# Mutating a minibinder against a heavy metal-responsive transcriptional regulator

The target is a heavy metal-responsive transcriptional regulator from Gammaproteobacteria.

Target sequence: MQLKIGELAQKTHVSTATLRYYEQCGLLSQANRADNGYRYYPEEAVQQVEFIKKAQQLGFSLQDIQAILRIKQAGQQPCGVVKQILADKIAQVQAQLRHLQQLEAELLHYQAQWQQQETANLGGRICGLIEEVEVKF

Starting binder sequence: GDDDDDDEEEREQRRKDRKEFAKEAMEKFKNLADAAANGENFFISMFKMRQVMEDFAWMLKVMMKQADSDEDKEMFKEFKKEFEELVKEYLSR

Modelled complex:
Amino acid sequence: MQLKIGELAQKTHVSTATLRYYEQCGLLSQANRADNGYRYYPEEAVQQVEFIKKAQQLGFSLQDIQAILRIKQAGQQPCGVVKQILADKIAQVQAQLRHLQQLEAELLHYQAQWQQQETANLGGRICGLIEEVEVKF
Amino acid sequence: GDDDDDDEEEREQRRKDRKEFAKEAMEKFKNLADAAANGENFFISMFKMRQVMEDFAWMLKVMMKQADSDEDKEMFKEFKKEFEELVKEYLSR
Repeated sequence: MQLKIGELAQKTHVSTATLRYYEQCGLLSQANRADNGYRYYPEEAVQQVEFIKKAQQLGFSLQDIQAILRIKQAGQQPCGVVKQILADKIAQVQAQLRHLQQLEAELLHYQAQWQQQETANLGGRICGLIEEVEVKF
Repeated sequence: GDDDDDDEEEREQRRKDRKEFAKEAMEKFKNLADAAANGENFFISMFKMRQVMEDFAWMLKVMMKQADSDEDKEMFKEFKKEFEELVKEYLSR
């Protein structure tokens, strides 16, 4: 079954401008021009667009996806490249987690300092150092 | 000629498609930046914003190679500048 670009857009929830761009970049099978002048996409285009959407949700760039689809188009199995790209994305996320963990540790250190100073004020006064400590997020 | 008219219509349609795609990418970045600022899915939004930045940069590279005129090249440079200003505005918050 073949689809006009509007039908493909409706089925995949992707704008027609984006679909035409995917075609221009080789991410999507080229449309066939019928005798009536309209461009028709094969039904496999739905699967291709859904693949692009899923890969983007996993953090794959359009350039990554283009490389994957070119390997598939050449009749080869892209799973090795996909696994490598995924491993790289996981490493990127892990690096960000480590930075956030370091920030958390810094914030907890200031919190402990602030509470310890309040407790140490045995003269019944609230420690003025609270007003001098700026917590930056 | 018919060939000349068809080529110009296709060239104009590609130009429109590229403009609209660039606008969609910038809007997607704005929406992710707003979501991150509101605290909803902050880390997922940050991760996705990096992806949008990579995709936008690649898009500009492809469009500049395929530009048909100096006017097109200037338009894509303006999209780049506009996107960089959006990123800078977000990072300054």

All structures and binding outcomes here are computed, and none has been measured in an experiment.

## R18K, R50K and Q66A

Combining R18K, R50K and Q66A gives weaker predicted binding than the starting design, which serves as the reference until a mutant improves on it. In the reference, binder Arg18 on helix 1 hydrogen-bonds to target Gln24, while Arg50 and Gln66 on helix 2 only graze target Gln96 and Gln24, respectively. The mutant cannot be placed reliably on the target. Lysine may be a poor substitute for the broad guanidinium group of Arg18, but any of the mutations could be responsible.

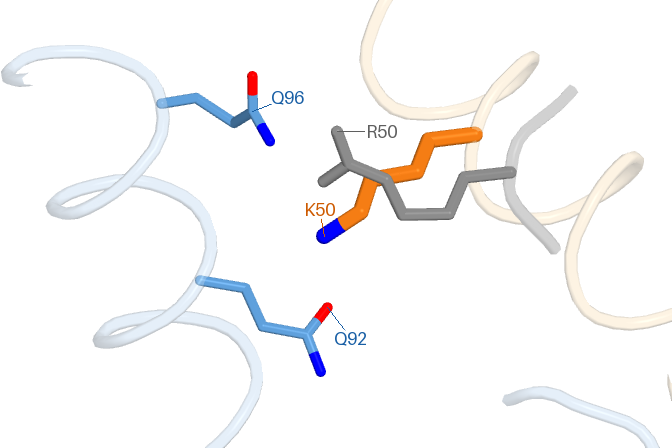
R50K is shown near target Gln92 and Gln96, with the old side chain gray, the new one orange and target residues blue. Dashes in these pictures mark polar contacts in a single prediction; the discussion ignores those that don't recur across predictions.

## R50Q and D55W

With R50Q and D55W, both on helix 2, computed binding goes down. Binder Asp55 normally hydrogen-bonds to target Gln56 and the backbone of Leu62, and rests against Ser61 and Leu62. Tryptophan is much larger and cannot accept hydrogen bonds as a carboxylate does. That is a plausible cause, although the mutant's position is uncertain and R50Q may contribute.

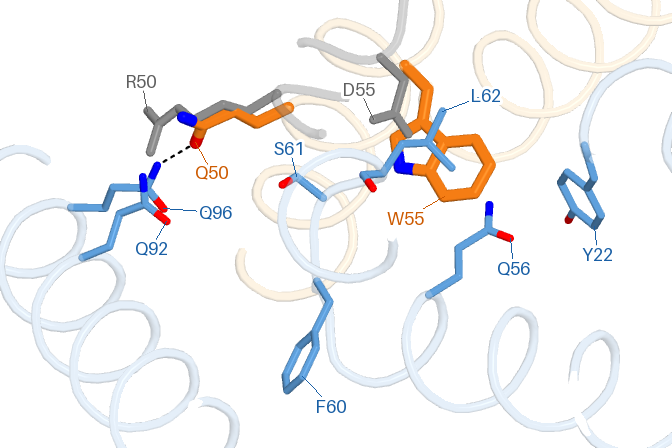
D55W and R50Q appear with target residues including Gln56, Ser61, Leu62 and Gln96.

## M59L

M59L alone makes predicted binding much stronger, and this mutant becomes the reference. Like the methionine it replaces, Leu59 on helix 2 lies against target Tyr21. The contacts change elsewhere: binder Arg18 now also meets Tyr21, and binder Phe21 reaches target Leu62. The gain comes even though binder Gln51 loses its hydrogen bonds to the target backbone at Gln56 and Phe60, and binder Glu54 approaches the similarly charged target Asp64. Leucine is less flexible than methionine and may settle the helices into a closer hydrophobic fit.

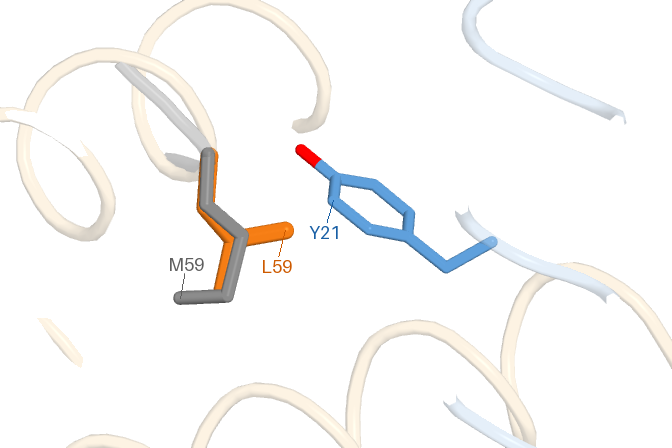
M59L is shown beside target Tyr21.

## K28E and W58F

When K28E and W58F are added, computed binding drops sharply. Binder position 28, on helix 1, has no lasting contact with the target as either residue. On helix 2, Trp58 sits among target Cys25, Leu62, Gln63 and Gln66, and the smaller Phe58 keeps all of these except Leu62. The lost contact may matter, or the charge reversal at position 28 may act indirectly. This pair cannot separate the possibilities.

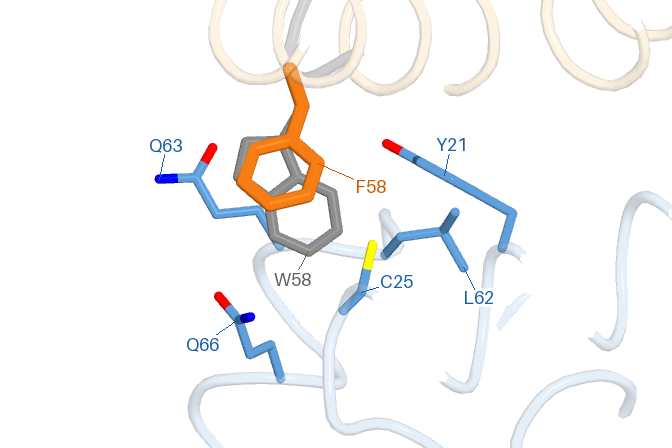
W58F is shown among target Tyr21, Cys25, Leu62, Gln63 and Gln66.

## Q51R, W58F and V62F

The helix 2 mutations Q51R, W58F and V62F together strengthen predicted binding, and all three pass into the reference. Where binder Gln51 touched only target Gly59, Arg51 also lies along Gln56 and Phe60 and hydrogen-bonds to the Gln56 backbone. Binder Val62 scarcely reached target Tyr21, whereas Phe62 covers Tyr21, Gln24 and Cys25. Binder Phe58 this time retains every partner of the tryptophan.

Meanwhile, binder Phe21 loses touch with target Leu62, and binder Asp55 loses its hydrogen bond to target Gln56. The larger side chains at 51 and 62 probably more than compensate, though no mutation can be credited alone. Phe58 is evidently acceptable in this company.

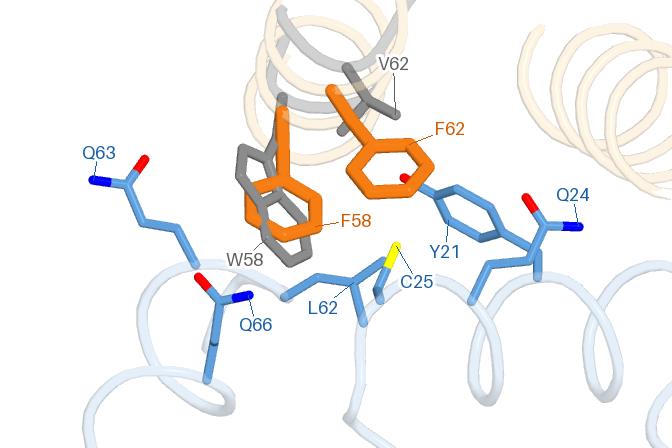
W58F and V62F are drawn with target Tyr21, Gln24, Cys25, Leu62, Gln63 and Gln66.

## E54R and F62Y

E54R with F62Y leaves predicted binding far weaker, with no dependable model of the complex. In the reference, Glu54 on binder helix 2 touches target Ser61 and forms a salt bridge with Lys89, despite lying near Asp64. Arginine could complement Asp64 but would repel Lys89. Tyrosine at binder position 62 adds a hydroxyl that may lack room or a partner. Either change could explain the loss.

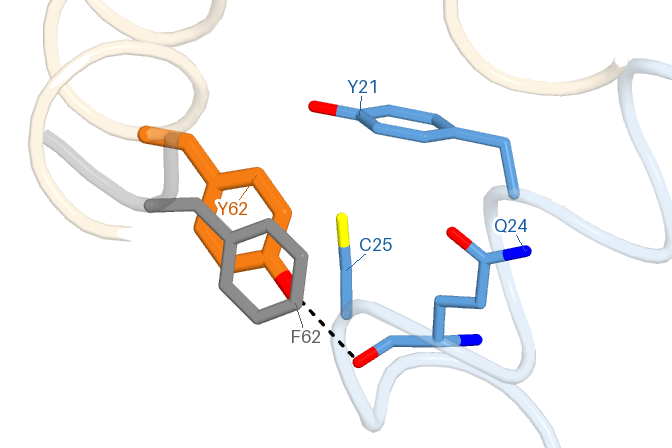
F62Y is shown with target Tyr21, Gln24 and Cys25.

## R18N and A35K

Computed binding falls steeply for the helix 1 pair R18N and A35K, and the binder finds no well-defined position. Binder Ala35 has no persistent target contact, whereas Arg18 lies against target Tyr21 and hydrogen-bonds to Gln24. Shortening the arginine is therefore the likelier cause, although an effect of Lys35 is not excluded.

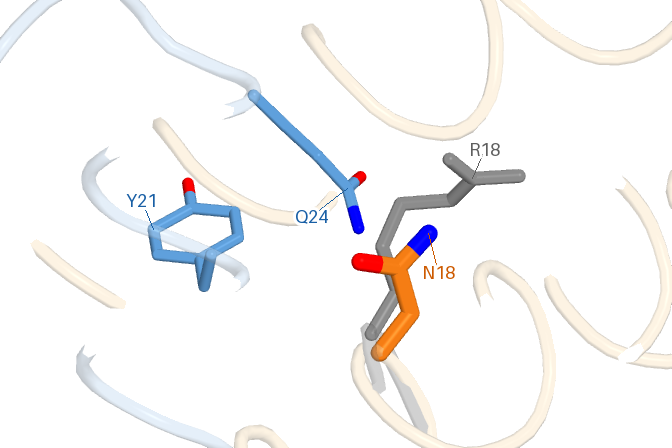
R18N appears near target Tyr21 and Gln24.

## R14T

The single mutation R14T greatly weakens predicted binding. Arg14, on binder helix 1, rests against target Gln24 and shares a backbone hydrogen bond with it. The mutant's contacts cannot be assigned with confidence. Threonine branches at its β-carbon and is relatively unfavorable in helices, so it may distort this segment or fit poorly against Gln24.

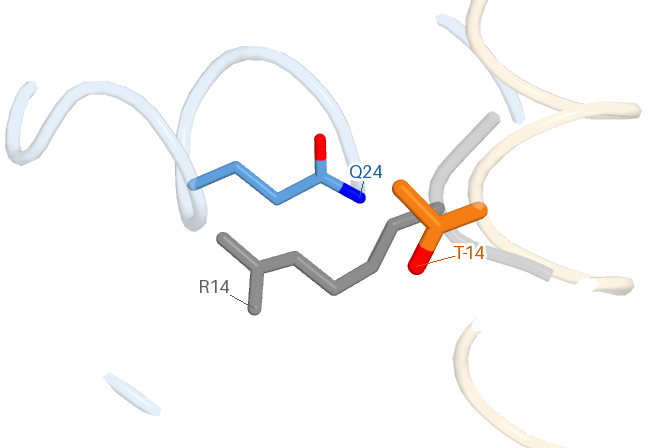
R14T is shown next to target Gln24.

## G1T

After G1T, computed binding is essentially unchanged, and the reference keeps its glycine. Neither residue makes a stable target contact from this loop at the binder's N terminus, which probably explains the indifference.

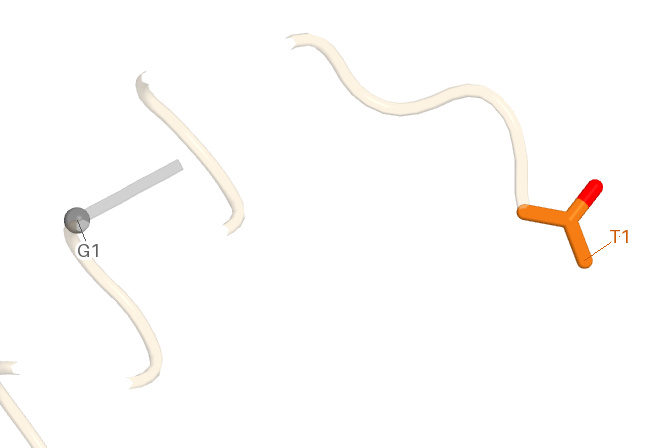
G1T is shown with the old binder laid onto the new pose and no target residue near enough to draw.

## F58I

F58I sends computed binding far down, leaving no trustworthy bound arrangement. Isoleucine is hydrophobic, but its short, branched shape probably cannot span target Cys25, Leu62, Gln63 and Gln66 as the flat ring of binder Phe58 does. Because the mutation is made alone, it shows that hydrophobicity is not sufficient here.

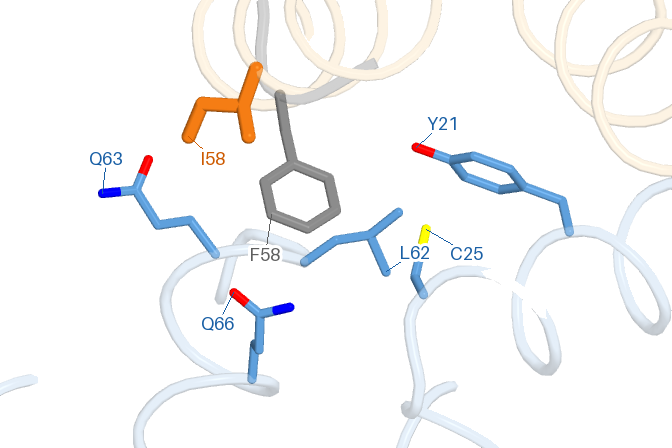
F58I is laid onto the earlier design's pose, among target Tyr21, Cys25, Leu62, Gln63 and Gln66.

## F47Q and F58Y

Predicted binding is much weaker with F47Q and F58Y. Phe47, on binder helix 2, normally occupies a nonpolar patch formed by target Leu58, Gly59 and Val93. Glutamine would bring a polar amide to that patch, while tyrosine adds a hydroxyl to the ring at binder position 58. Either polar group may be costly to bury, but the complex is too uncertain to show which.

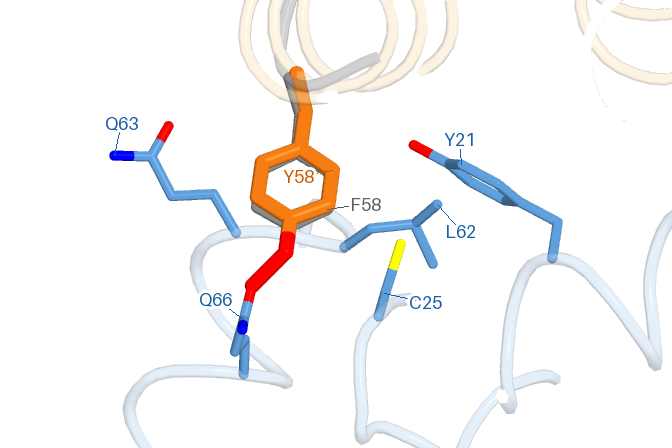
F58Y is drawn with target Tyr21, Cys25, Leu62, Gln63 and Gln66.

## R14N, R18N and D70E

The mutant carrying R14N, R18N and D70E shows a large fall in computed binding. Binder Asn14 still touches target Gln24 but hydrogen-bonds to target Arg20 instead. Binder Asn18 keeps the hydrogen bond to Gln24 and loses contact with target Tyr21. Position 70, on helix 3, has no steady partner on the target before or after.

A new salt bridge from binder Glu10 to target Arg33 and a contact from binder Asp17 to target Ala17 do not rescue the design. Suspicion again falls on R18N, since asparagine seems too short to reach Tyr21.

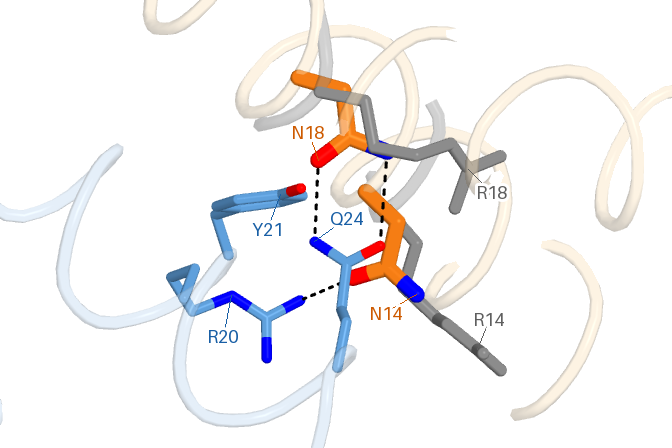
R14N and R18N appear with target Arg20, Tyr21 and Gln24.

## R50L and F58A

R50L and F58A together make predicted binding far weaker, and no convincing placement emerges. Binder Arg50 only brushes target Gln92 in the reference. Alanine at binder position 58, however, removes the whole ring from a site already sensitive to isoleucine, making F58A the more probable cause.

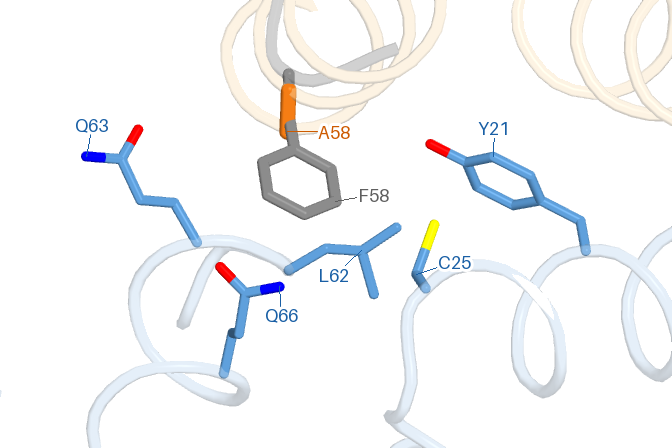
F58A is laid onto the earlier design's pose, beside target Tyr21, Cys25, Leu62, Gln63 and Gln66.

## E24W and F62M

With E24W and F62M, computed binding goes down by a wide margin. Glu24, on binder helix 1, hydrogen-bonds to target Ser15 and Thr18, a role tryptophan is unlikely to fill. Methionine replaces the ring of binder Phe62 with a flexible chain that may cover target Tyr21, Gln24 and Cys25 less well. Without a reliable mutant structure, both explanations remain open.

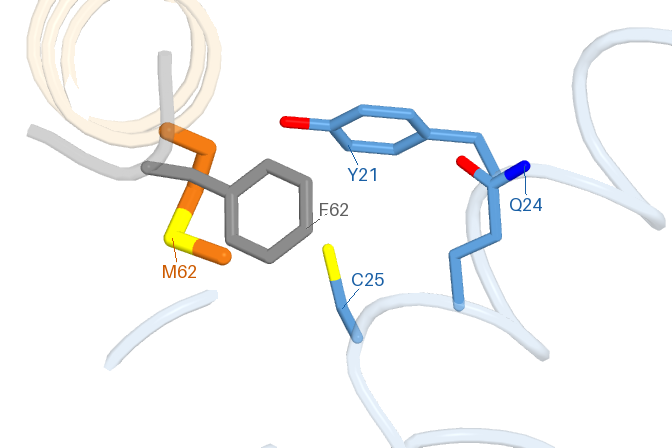
F62M is shown beside target Tyr21, Gln24 and Cys25.

## R14N and K30Q

Pairing R14N with K30Q raises computed binding, and the reference takes on both helix 1 mutations. Binder Asn14 lies against target Gln24 and hydrogen-bonds to it, and binder Phe21 regains its contact with target Leu62. Binder position 30 has no sustained target contact as lysine or glutamine.

A compact amide may suit Gln24, although an indirect benefit from K30Q is possible. Position 14 evidently does not need a positive charge, which further implicates R18N in the earlier mutant containing both asparagines.

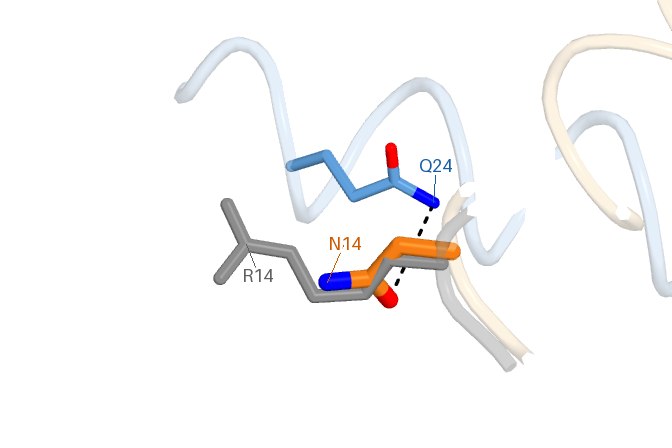
R14N is drawn next to target Gln24.

## R18N and E54K

R18N combined with E54K gives much weaker predicted binding. Binder Asn18 again bonds to target Gln24 but misses Tyr21. Binder Lys54 still touches target Ser61, but now faces Lys89 with a like charge where there was a salt bridge.

Binder Asn14 and Asp17 also lose their hydrogen bonds to target Gln24, and binder Phe21 leaves target Leu62, although binder Glu10 gains a salt bridge to target Arg33. Both mutations plausibly contribute, as each echoes an earlier loss.

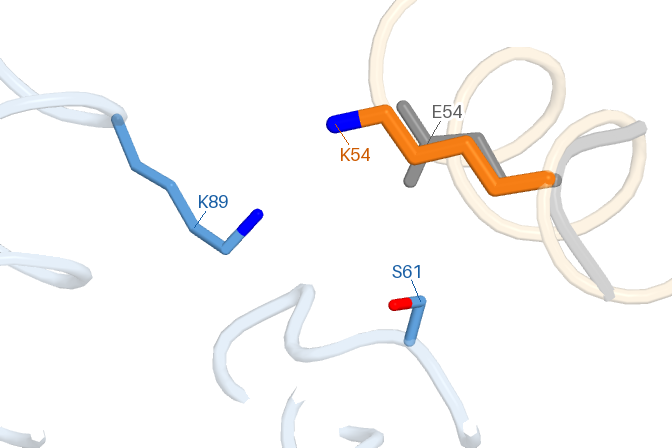
E54K is shown with target Ser61 and Lys89.

## The resulting design

The best design carries R14N, K30Q, Q51R, W58F, M59L and V62F. Its predicted binding is much stronger than that of the starting binder, and its interface is modelled with confidence.

Final binder sequence: GDDDDDDEEEREQNRKDRKEFAKEAMEKFQNLADAAANGENFFISMFKMRRVMEDFAFLLKFMMKQADSDEDKEMFKEFKKEFEELVKEYLSR

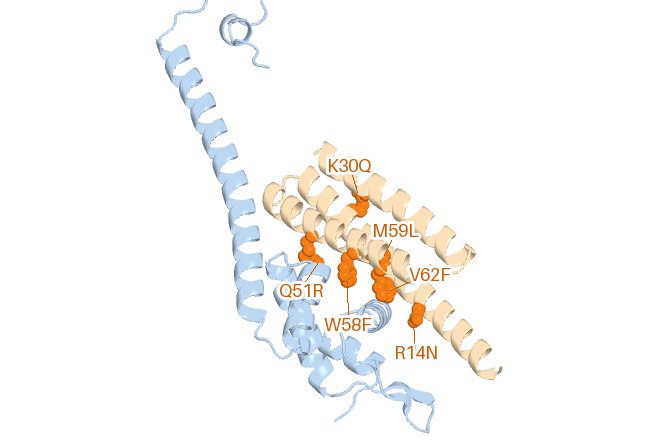
The whole final complex shows the target in pale blue, the binder in pale orange and side chains that differ from the start as orange spheres.

## What this target wants from a binder

The predictions favor a closely fitted nonpolar face on binder helix 2. Leu59 against target Tyr21 is the only improvement traced to a single mutation. Beside it, position 58 favors phenylalanine or tryptophan against target Cys25, Leu62, Gln63 and Gln66. Binder Phe62 and Arg51 extend the interface and are favored as a group with Phe58, while Phe47 covers the patch around target Val93.

Polar residues surround this face. On binder helix 1, the preferred design uses Asn14, Asp17 and the long Arg18 to engage target Gln24, and Glu24 to bond with target Ser15 and Thr18. On helix 2, it keeps acidic side chains at 54, facing target Lys89, and at 55, facing the backbone of target Leu62.

The predictions argue most directly against the β-branched threonine at binder position 14 and isoleucine at 58. With less certainty, since these mutations come in combinations, they also discourage shortening Arg18, placing a positive charge at 54, putting tryptophan at 24 or 55, and removing the rings or adding polar groups at 47, 58 and 62.